Side-chain substitutions in a nanobody directed at coiled-coil domain-containing protein 25

The site on coiled-coil domain-containing protein 25 poses a mixed chemical problem. Its strands, helices and loops place aromatic and aliphatic side chains beside polar and charged groups, so a binder must cover nonpolar surface while compensating any polar atoms it removes from water. All structures and binding outcomes described here are computed predictions, not measurements.

Target sequence: MVFYFTSNVVPSVYTIYMGKDKYENEDLIKYGWPEDIWFHVDKLSSAHVYLRLHKGQTVDDVPKEVLIDCAHLVKANSIQGCKMNNVNVVYTPWTNLKKTADMDVGQIGFHRQKDVFPFQR

Starting nanobody sequence: EVQLVESGGRLVRTGGSLRLSCAASGSISSDYDMGWFRQAPGKEREVVALILYGGSLTWHADFVKGRFTISRDNAKNTVYLQMNSLKPEDTAVYYCAALNLAEGVDYWGQGTQVTVSS

The predicted pose of the binder on its target:
Amino acid sequence: MVFYFTSNVVPSVYTIYMGKDKYENEDLIKYGWPEDIWFHVDKLSSAHVYLRLHKGQTVDDVPKEVLIDCAHLVKANSIQGCKMNNVNVVYTPWTNLKKTADMDVGQIGFHRQKDVFPFQR
Amino acid sequence: EVQLVESGGRLVRTGGSLRLSCAASGSISSDYDMGWFRQAPGKEREVVALILYGGSLTWHADFVKGRFTISRDNAKNTVYLQMNSLKPEDTAVYYCAALNLAEGVDYWGQGTQVTVSS
């Protein structure tokens, strides 16, 4: 079951969603929306968290407070990462995600590495 | 030691409203995600709503979406559940919980009874 969270940290409320297990995460990779931004803990196992942008927004338009909420959620859903003082979180547009037939469940690549952004939390 | 104390449960009529409160002792509310759960007689305990630390991220179960709203006041170490448009099927003991999403519930309250009459 996909979890849909609401962030009200800014007045223009955002929807943030994530898969509960690796099989739901595979479905979300496959059926995401062009305006979705993917978040994951770098180098550790974690949930896949998606931020749905408002119409016309790009990744550069996301308020920092909303990035913090997304990073918190993905860190909270990483068994190793939730115990660390600081973790690196990465985020990129859903359209930048690359999934090929030779990848295992839960593996993901990127079309353009320069469009993958770091956020430390 | 951490204690969670729920209050506000009572008898209300169908269509009515009720606000539950959960007072936390110690330094719990700013370090924990919080939730409301409920258990009707003969049923398993189920999650109703979650609010993550910081207070800006919330989740509500589909069966209460649009009717219930979770919130928290970190200055008062208190979590609330505003319950509107109540139905008889909302009758249950409501529990406050302190949890970590990756690891589960660490602390439960004693519960407060909500009864919705037809």

Residues are numbered sequentially along each chain, not by an antibody scheme. Each variant is built on, and compared with, the best design so far, called the template.

In the variant with Tyr53 to Ser and Ser56 to Leu, the predicted interaction is weakened. In the template, both residues sit in the CDR2 loop: Tyr53 rests against target His72, while Ser56 contacts target Val9, pairs its backbone with target Asn8 and hydrogen-bonds to target Asp69. Leucine lacks serine's hydroxyl, a plausible cost, but the variant yields no reliable pose to confirm this.

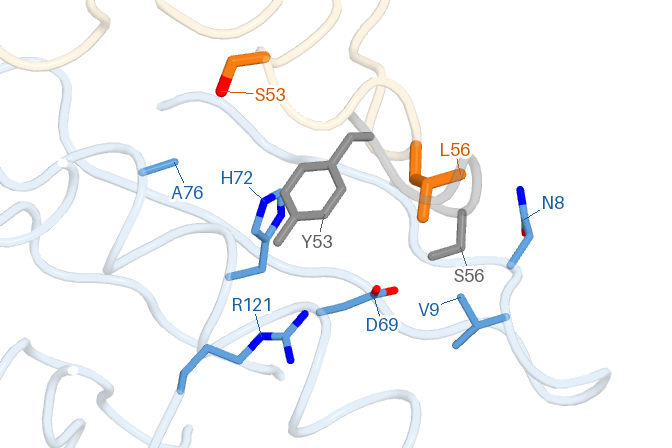
Ser56 to Leu and Tyr53 to Ser, with old side chains gray, new ones orange and target residues, including Asn8, Asp69 and His72, blue. Here and below, any dashes link polar atoms that lie close in one sampled model; a bond that most other predictions lack is treated as absent in the text.

Tyr53 to His with Leu57 to Phe is predicted to be an affinity-reducing change. In CDR2, Leu57 lies against target Ser7 and Asp69, where a rigid ring may fit less easily. The complex is too uncertain to separate this from the effect of a smaller ring at position 53.

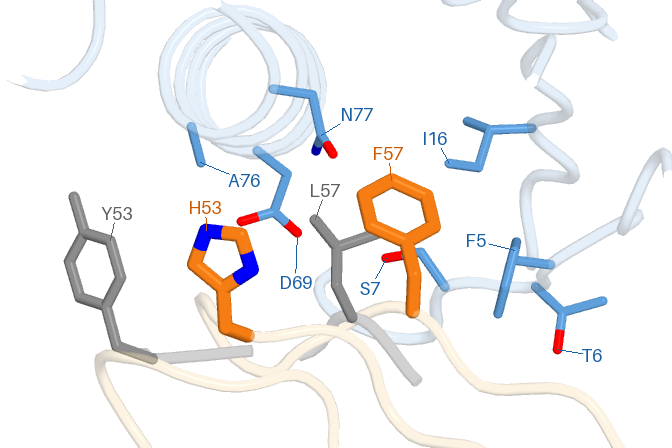
Leu57 to Phe and Tyr53 to His, with target residues including Phe5, Ser7 and Asp69.

The binder with Tyr53 to Trp and Leu101 to Lys is a weaker predicted hit than the template. Leu101, in CDR3, only grazes target Leu73, Ala76 and Asn77. Lysine adds charge near this uncharged patch and tryptophan adds bulk to CDR2, but without a dependable pose neither can be singled out.

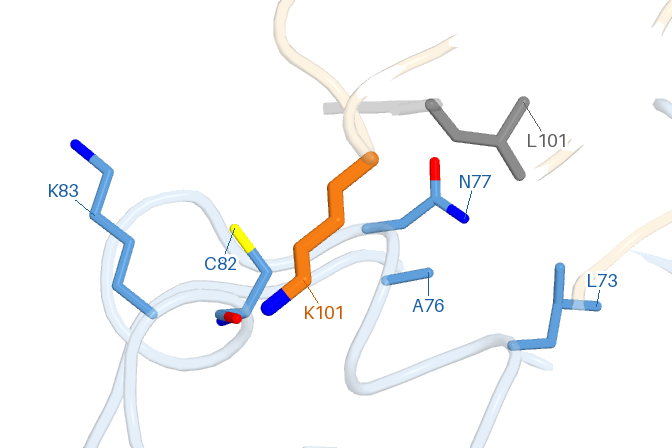
Leu101 to Lys, laid onto the earlier design's pose, with target Leu73, Ala76 and Asn77.

With Asp33 to Ile and Asn100 to Ser, the nanobody is expected to bind better. In CDR1, residue 33 trades a marginal contact with target His72 for one with Ala76. In CDR3, residue 100 still brushes target Ala76 but no longer Cys82.

Larger changes occur elsewhere: binder Leu57, Trp59 and Leu101 gain packing against target Leu73, Tyr4 and Asn77, respectively, while binder Ala102 loses its backbone hydrogen bond with target Ala76. Removing a carboxylate may let the loops settle closer, although neither substitution is tested alone. Both enter the template.

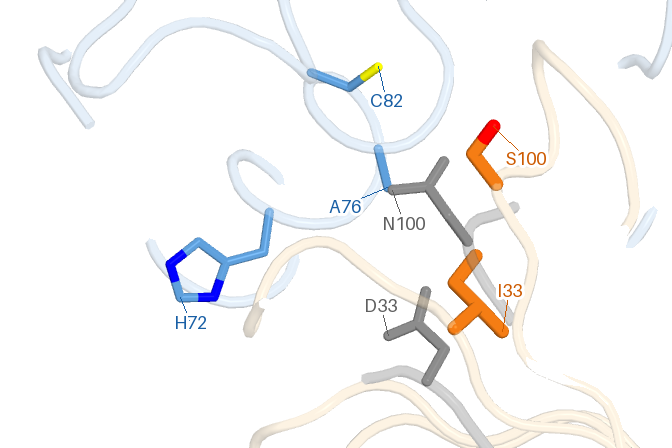
Asp33 to Ile and Asn100 to Ser, with target His72, Ala76 and Cys82.

Carrying Trp59 to Ser and Leu101 to Phe, the binder is modelled to engage the target less readily. Trp59 of CDR2 covers target strand residues Phe3, Tyr4 and Phe5, whereas serine packs only against Phe5 and hydrogen-bonds to the Tyr4 backbone. Phe101 retains leucine's contact with target Asn77 but loses Met18. The new hydrogen bond apparently does not repay the lost nonpolar packing.

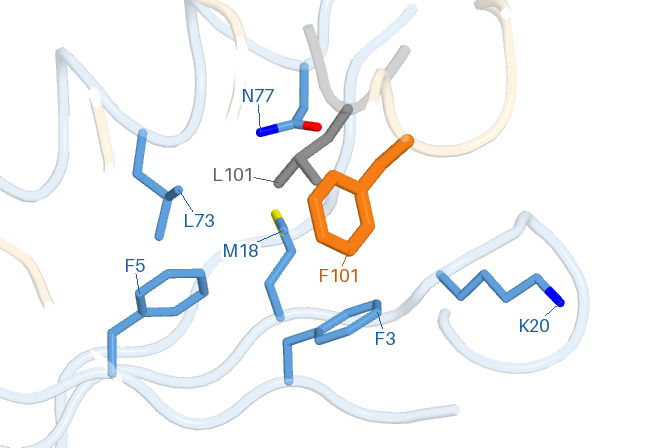
Leu101 to Phe, with target Phe3, Phe5, Met18 and Asn77.

In the variant with Gly55 to Leu and Leu101 to Phe, the predicted interaction is greatly weakened. Gly55 of CDR2 makes only glancing contact with target Asn8, and the variant cannot be placed with confidence. Glycine allows backbone angles unfavorable to leucine, so a distorted loop is one possible cause.

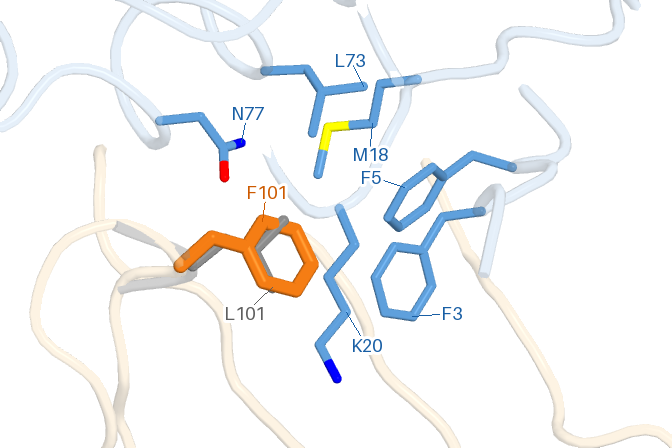
Leu101 to Phe, with target Met18, Lys20, Leu73 and Asn77.

Tyr53 to Arg with Ser100 to Asn is computed to be an affinity-enhancing change. Neither tyrosine nor arginine at position 53 holds a persistent target contact in this comparison. The restored Asn100 hydrogen-bonds to the backbone of target Ala76, which serine hardly reaches. The longer amide offers an explanation, though arginine may also contribute. Both are carried forward.

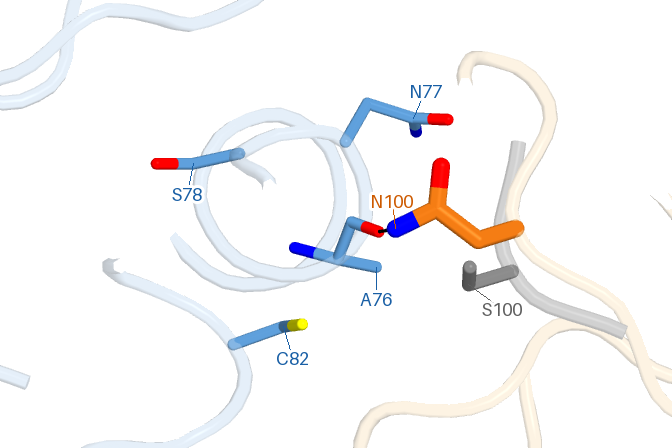
Ser100 to Asn, with target Ala76, Asn77, Ser78 and Cys82.

The binder with Tyr32 to Asn and Leu101 to Phe is a weaker predicted hit than the template. Leu101 now sits against target Phe3, Phe5, Met18 and Asn77, with a backbone hydrogen bond to Asn77. Phenylalanine keeps all but the Phe5 contact, and binder Ala102 gains target Ile79. Residue 32 of CDR1 has no stable target contact in either form, so any effect there is probably indirect.

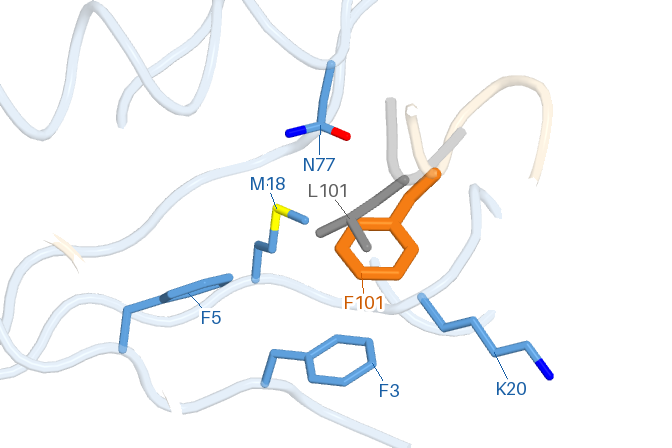
Leu101 to Phe, with target Phe3, Phe5, Met18, Lys20 and Asn77.

With Leu50 to Asp and Leu101 to Tyr, the nanobody is expected to bind far worse. Leu50 of CDR2 and Leu101 both lean on target Phe3 and Phe5 in the template. No trustworthy pose emerges for the variant, but burying a carboxylate against those rings would probably be costly, and the tyrosine hydroxyl may add to the penalty.

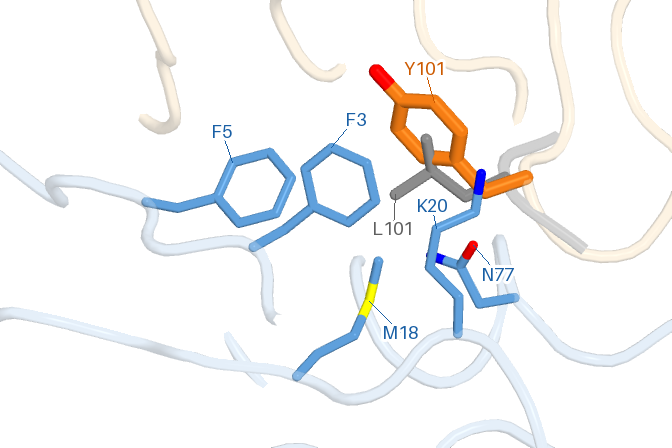
Leu101 to Tyr, with target Phe3, Phe5, Met18 and Asn77.

Carrying Leu99 to Val and Leu101 to Phe, the binder is modelled to engage the target more readily. Phe101 lies against target Phe3 and Met18 and keeps the backbone hydrogen bond to Asn77, while giving up packing with Phe5 and Asn77. Binder Ala102 again gains target Ile79, and CDR3 residue 99 has no lasting target contact before or after.

These contacts do not explain the gain. Because the earlier Phe101 variants fare worse, the accompanying substitution seems to matter, and valine may shape CDR3 to suit the ring. Both substitutions join the template.

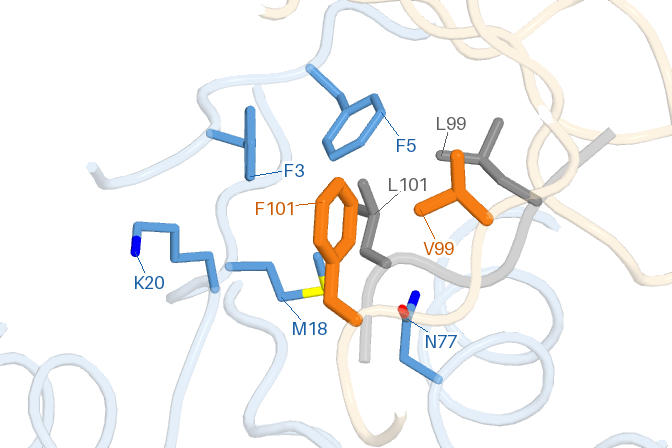
Leu101 to Phe and Leu99 to Val, with target Phe3, Met18 and Asn77.

In the variant with Asp31 to Tyr and Gly55 to Leu, the predicted interaction is greatly weakened. Asp31 of CDR1 packs against target Lys75 and forms a salt bridge with it; tyrosine does neither. Leu55 merely grazes target Asn8. The lost charge pair may matter, but a second large loss involving Leu55 also casts suspicion on replacing the glycine.

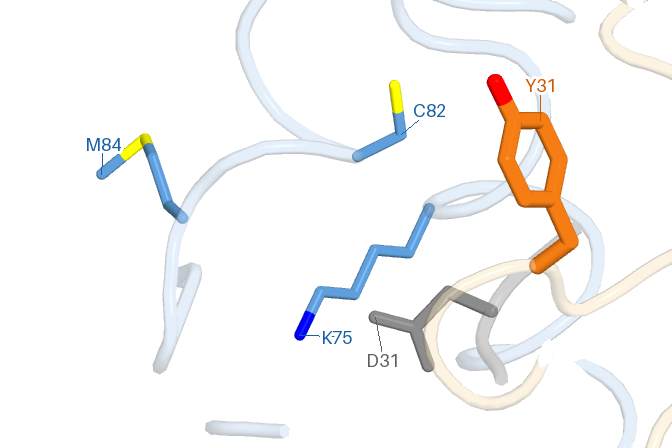
Asp31 to Tyr, with target Lys75, Cys82 and Met84.

Tyr32 to Asn with Trp59 to Ser is predicted to reduce affinity. Residue 32 again holds no persistent contact. Trp59 now spans target Met1, Phe3, Tyr4 and Phe5, while serine offers only packing with Phe5 and a hydrogen bond to the Tyr4 backbone. The repeated result suggests that this strand favors a broad aromatic partner.

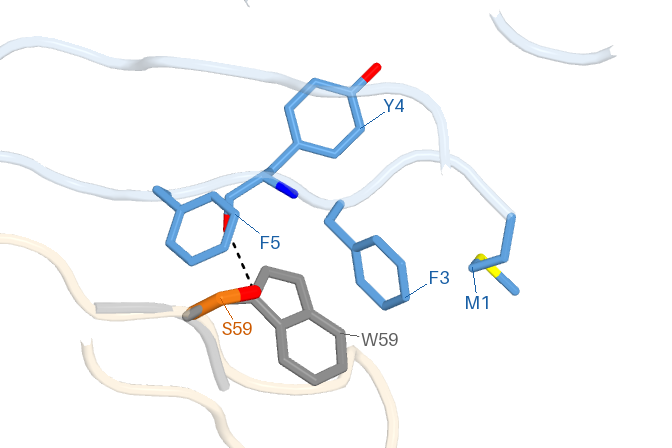
Trp59 to Ser, with target Met1, Phe3, Tyr4 and Phe5.

The binder with Val99 to Phe and Ala102 to Ile is a weaker predicted hit than the template. Phe99 finds no steady partner on the target, while Ile102 extends alanine's contact with target Ile79 to Asn77 and Ser78. However, binder Asn100 loses its hydrogen bond to target Ala76, binder Glu103 leaves target Ile79, and binder Leu52 exchanges target His72 for Phe5. Added CDR3 bulk appears to gain local contact while shifting the wider interface.

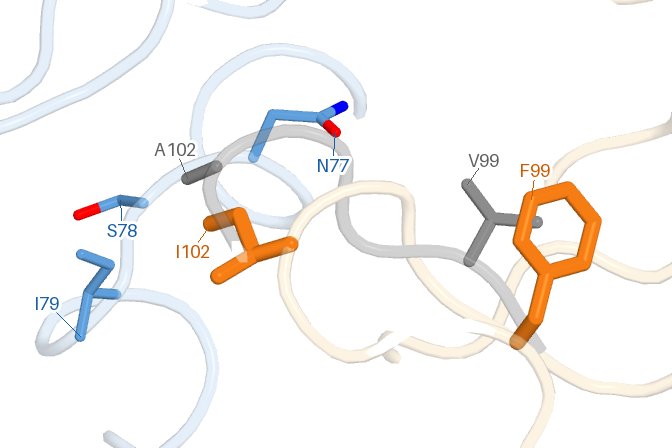
Ala102 to Ile and Val99 to Phe, with target Asn77, Ser78 and Ile79.

With Thr58 to Gln and Ala102 to Ile, the nanobody is expected to bind worse. Thr58 of CDR2 pairs backbone to backbone with target Thr6, whereas glutamine only skims target Phe5 and Thr6. The backbone bond between binder Ser56 and target Asn8 also disappears, and residue 102 moves from target Ile79 to Asp21, Ala47 and Asn77. Beta-branched threonine may stabilize the extended backbone needed for pairing, though Ile102 could also displace the binder.

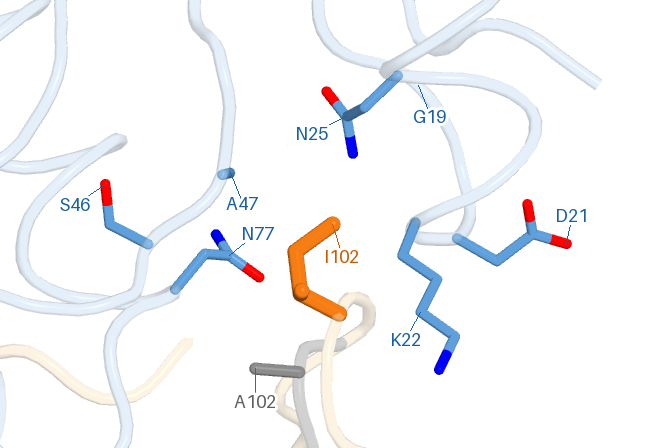
Ala102 to Ile, with target residues including Asp21, Ala47 and Asn77.

Carrying Asp31 to Gln and Glu103 to Pro, the binder is modelled to engage the target more readily. Residue 31 gives up its salt bridge with target Lys75 and settles against Cys82 and Lys83, so that bridge appears dispensable. In CDR3, Pro103 retains only a slight contact with target Ile79, and Ala102 loses its packing there. Meanwhile, binder Asn100 gains packing with target Asn77 and a hydrogen bond to the Ser78 backbone. Proline may stiffen the loop in a shape that presents this amide, but its effect is not isolated. Both are retained.

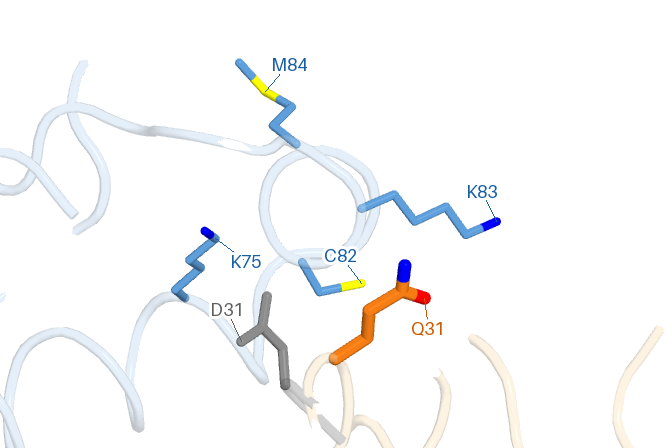
Asp31 to Gln, with target Lys75, Cys82, Lys83 and Met84.

In the variant with Tyr32 to Phe and Asn100 to Asp, the predicted interaction is greatly weakened. Asp100 loses asparagine's hydrogen bonds to the backbone of target Ala76 and Ser78, along with its packing against Asn77. A carboxylate cannot donate hydrogen bonds to backbone carbonyls, which is a likely reason. CDR1 shifts too: Phe32 loses tyrosine's light contacts with target Ala76, Cys82 and Lys83, binder Gln31 leaves the latter two, and binder Ile33 moves from target Leu73 to Ala76. A new contact between binder Phe101 and target Cys82 does not compensate.

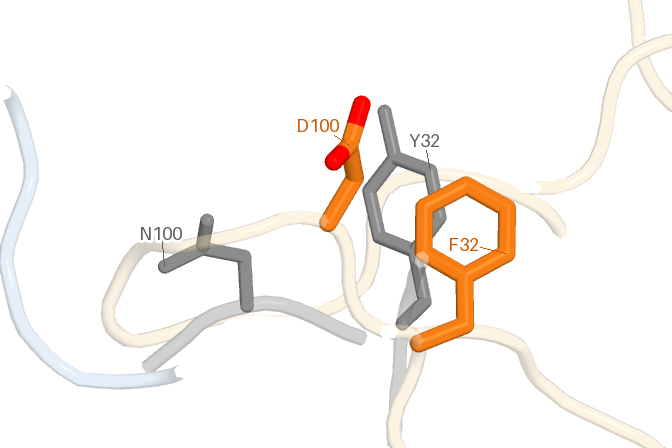
Asn100 to Asp and Tyr32 to Phe, with the old binder laid onto the new pose and no target residue close enough to draw.

The best design overall carries Asp31 to Gln, Asp33 to Ile, Tyr53 to Arg, Leu99 to Val, Leu101 to Phe and Glu103 to Pro. It has a confidently modelled interface and is predicted to bind far better than the starting nanobody.

Final sequence: EVQLVESGGRLVRTGGSLRLSCAASGSISSQYIMGWFRQAPGKEREVVALILRGGSLTWHADFVKGRFTISRDNAKNTVYLQMNSLKPEDTAVYYCAAVNFAPGVDYWGQGTQVTVSS

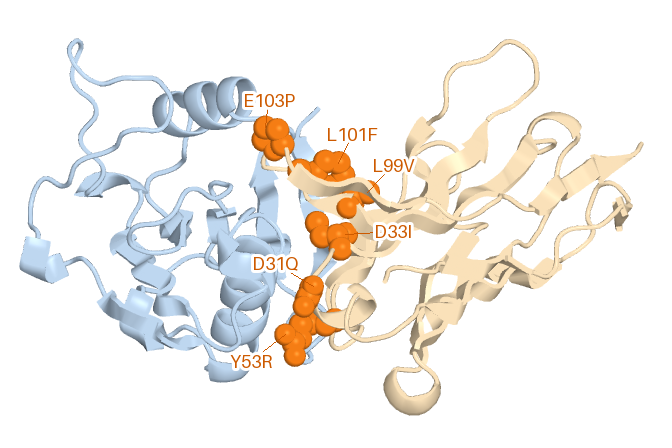
The whole final complex, with the target pale blue, the binder pale orange and side chains that differ from the start as orange spheres.

For this target, the predictions favor broad nonpolar coverage. Binder Leu50, Leu57, Trp59, Phe101 and framework Val47 cover the surface around target Phe3 and Phe5, while binder Ile33, Leu52 and Leu57 meet target Leu73. Hydrogen bonds complete the fit: binder Ser56 and Thr58 pair with the backbone of target Asn8 and Thr6, Ser56 also reaches target Asp69, and a neutral amide at binder position 100 engages the backbone of target Ala76 and Ser78. Binder Gln31 adds contact with target Cys82 and Lys83. The value of binder Arg53 is less clear, since it rests against target His72 but lies near the like charge of Lys75.

The predictions also favor keeping binder Tyr32 and Gly55, with compact residues at positions 99, 102 and 103. They disfavor carboxylates at 50 and 100, a small polar residue at 59, glutamine at 58 and added bulk at 55 or 102. Because every variant carries paired substitutions, each of these preferences remains an inference.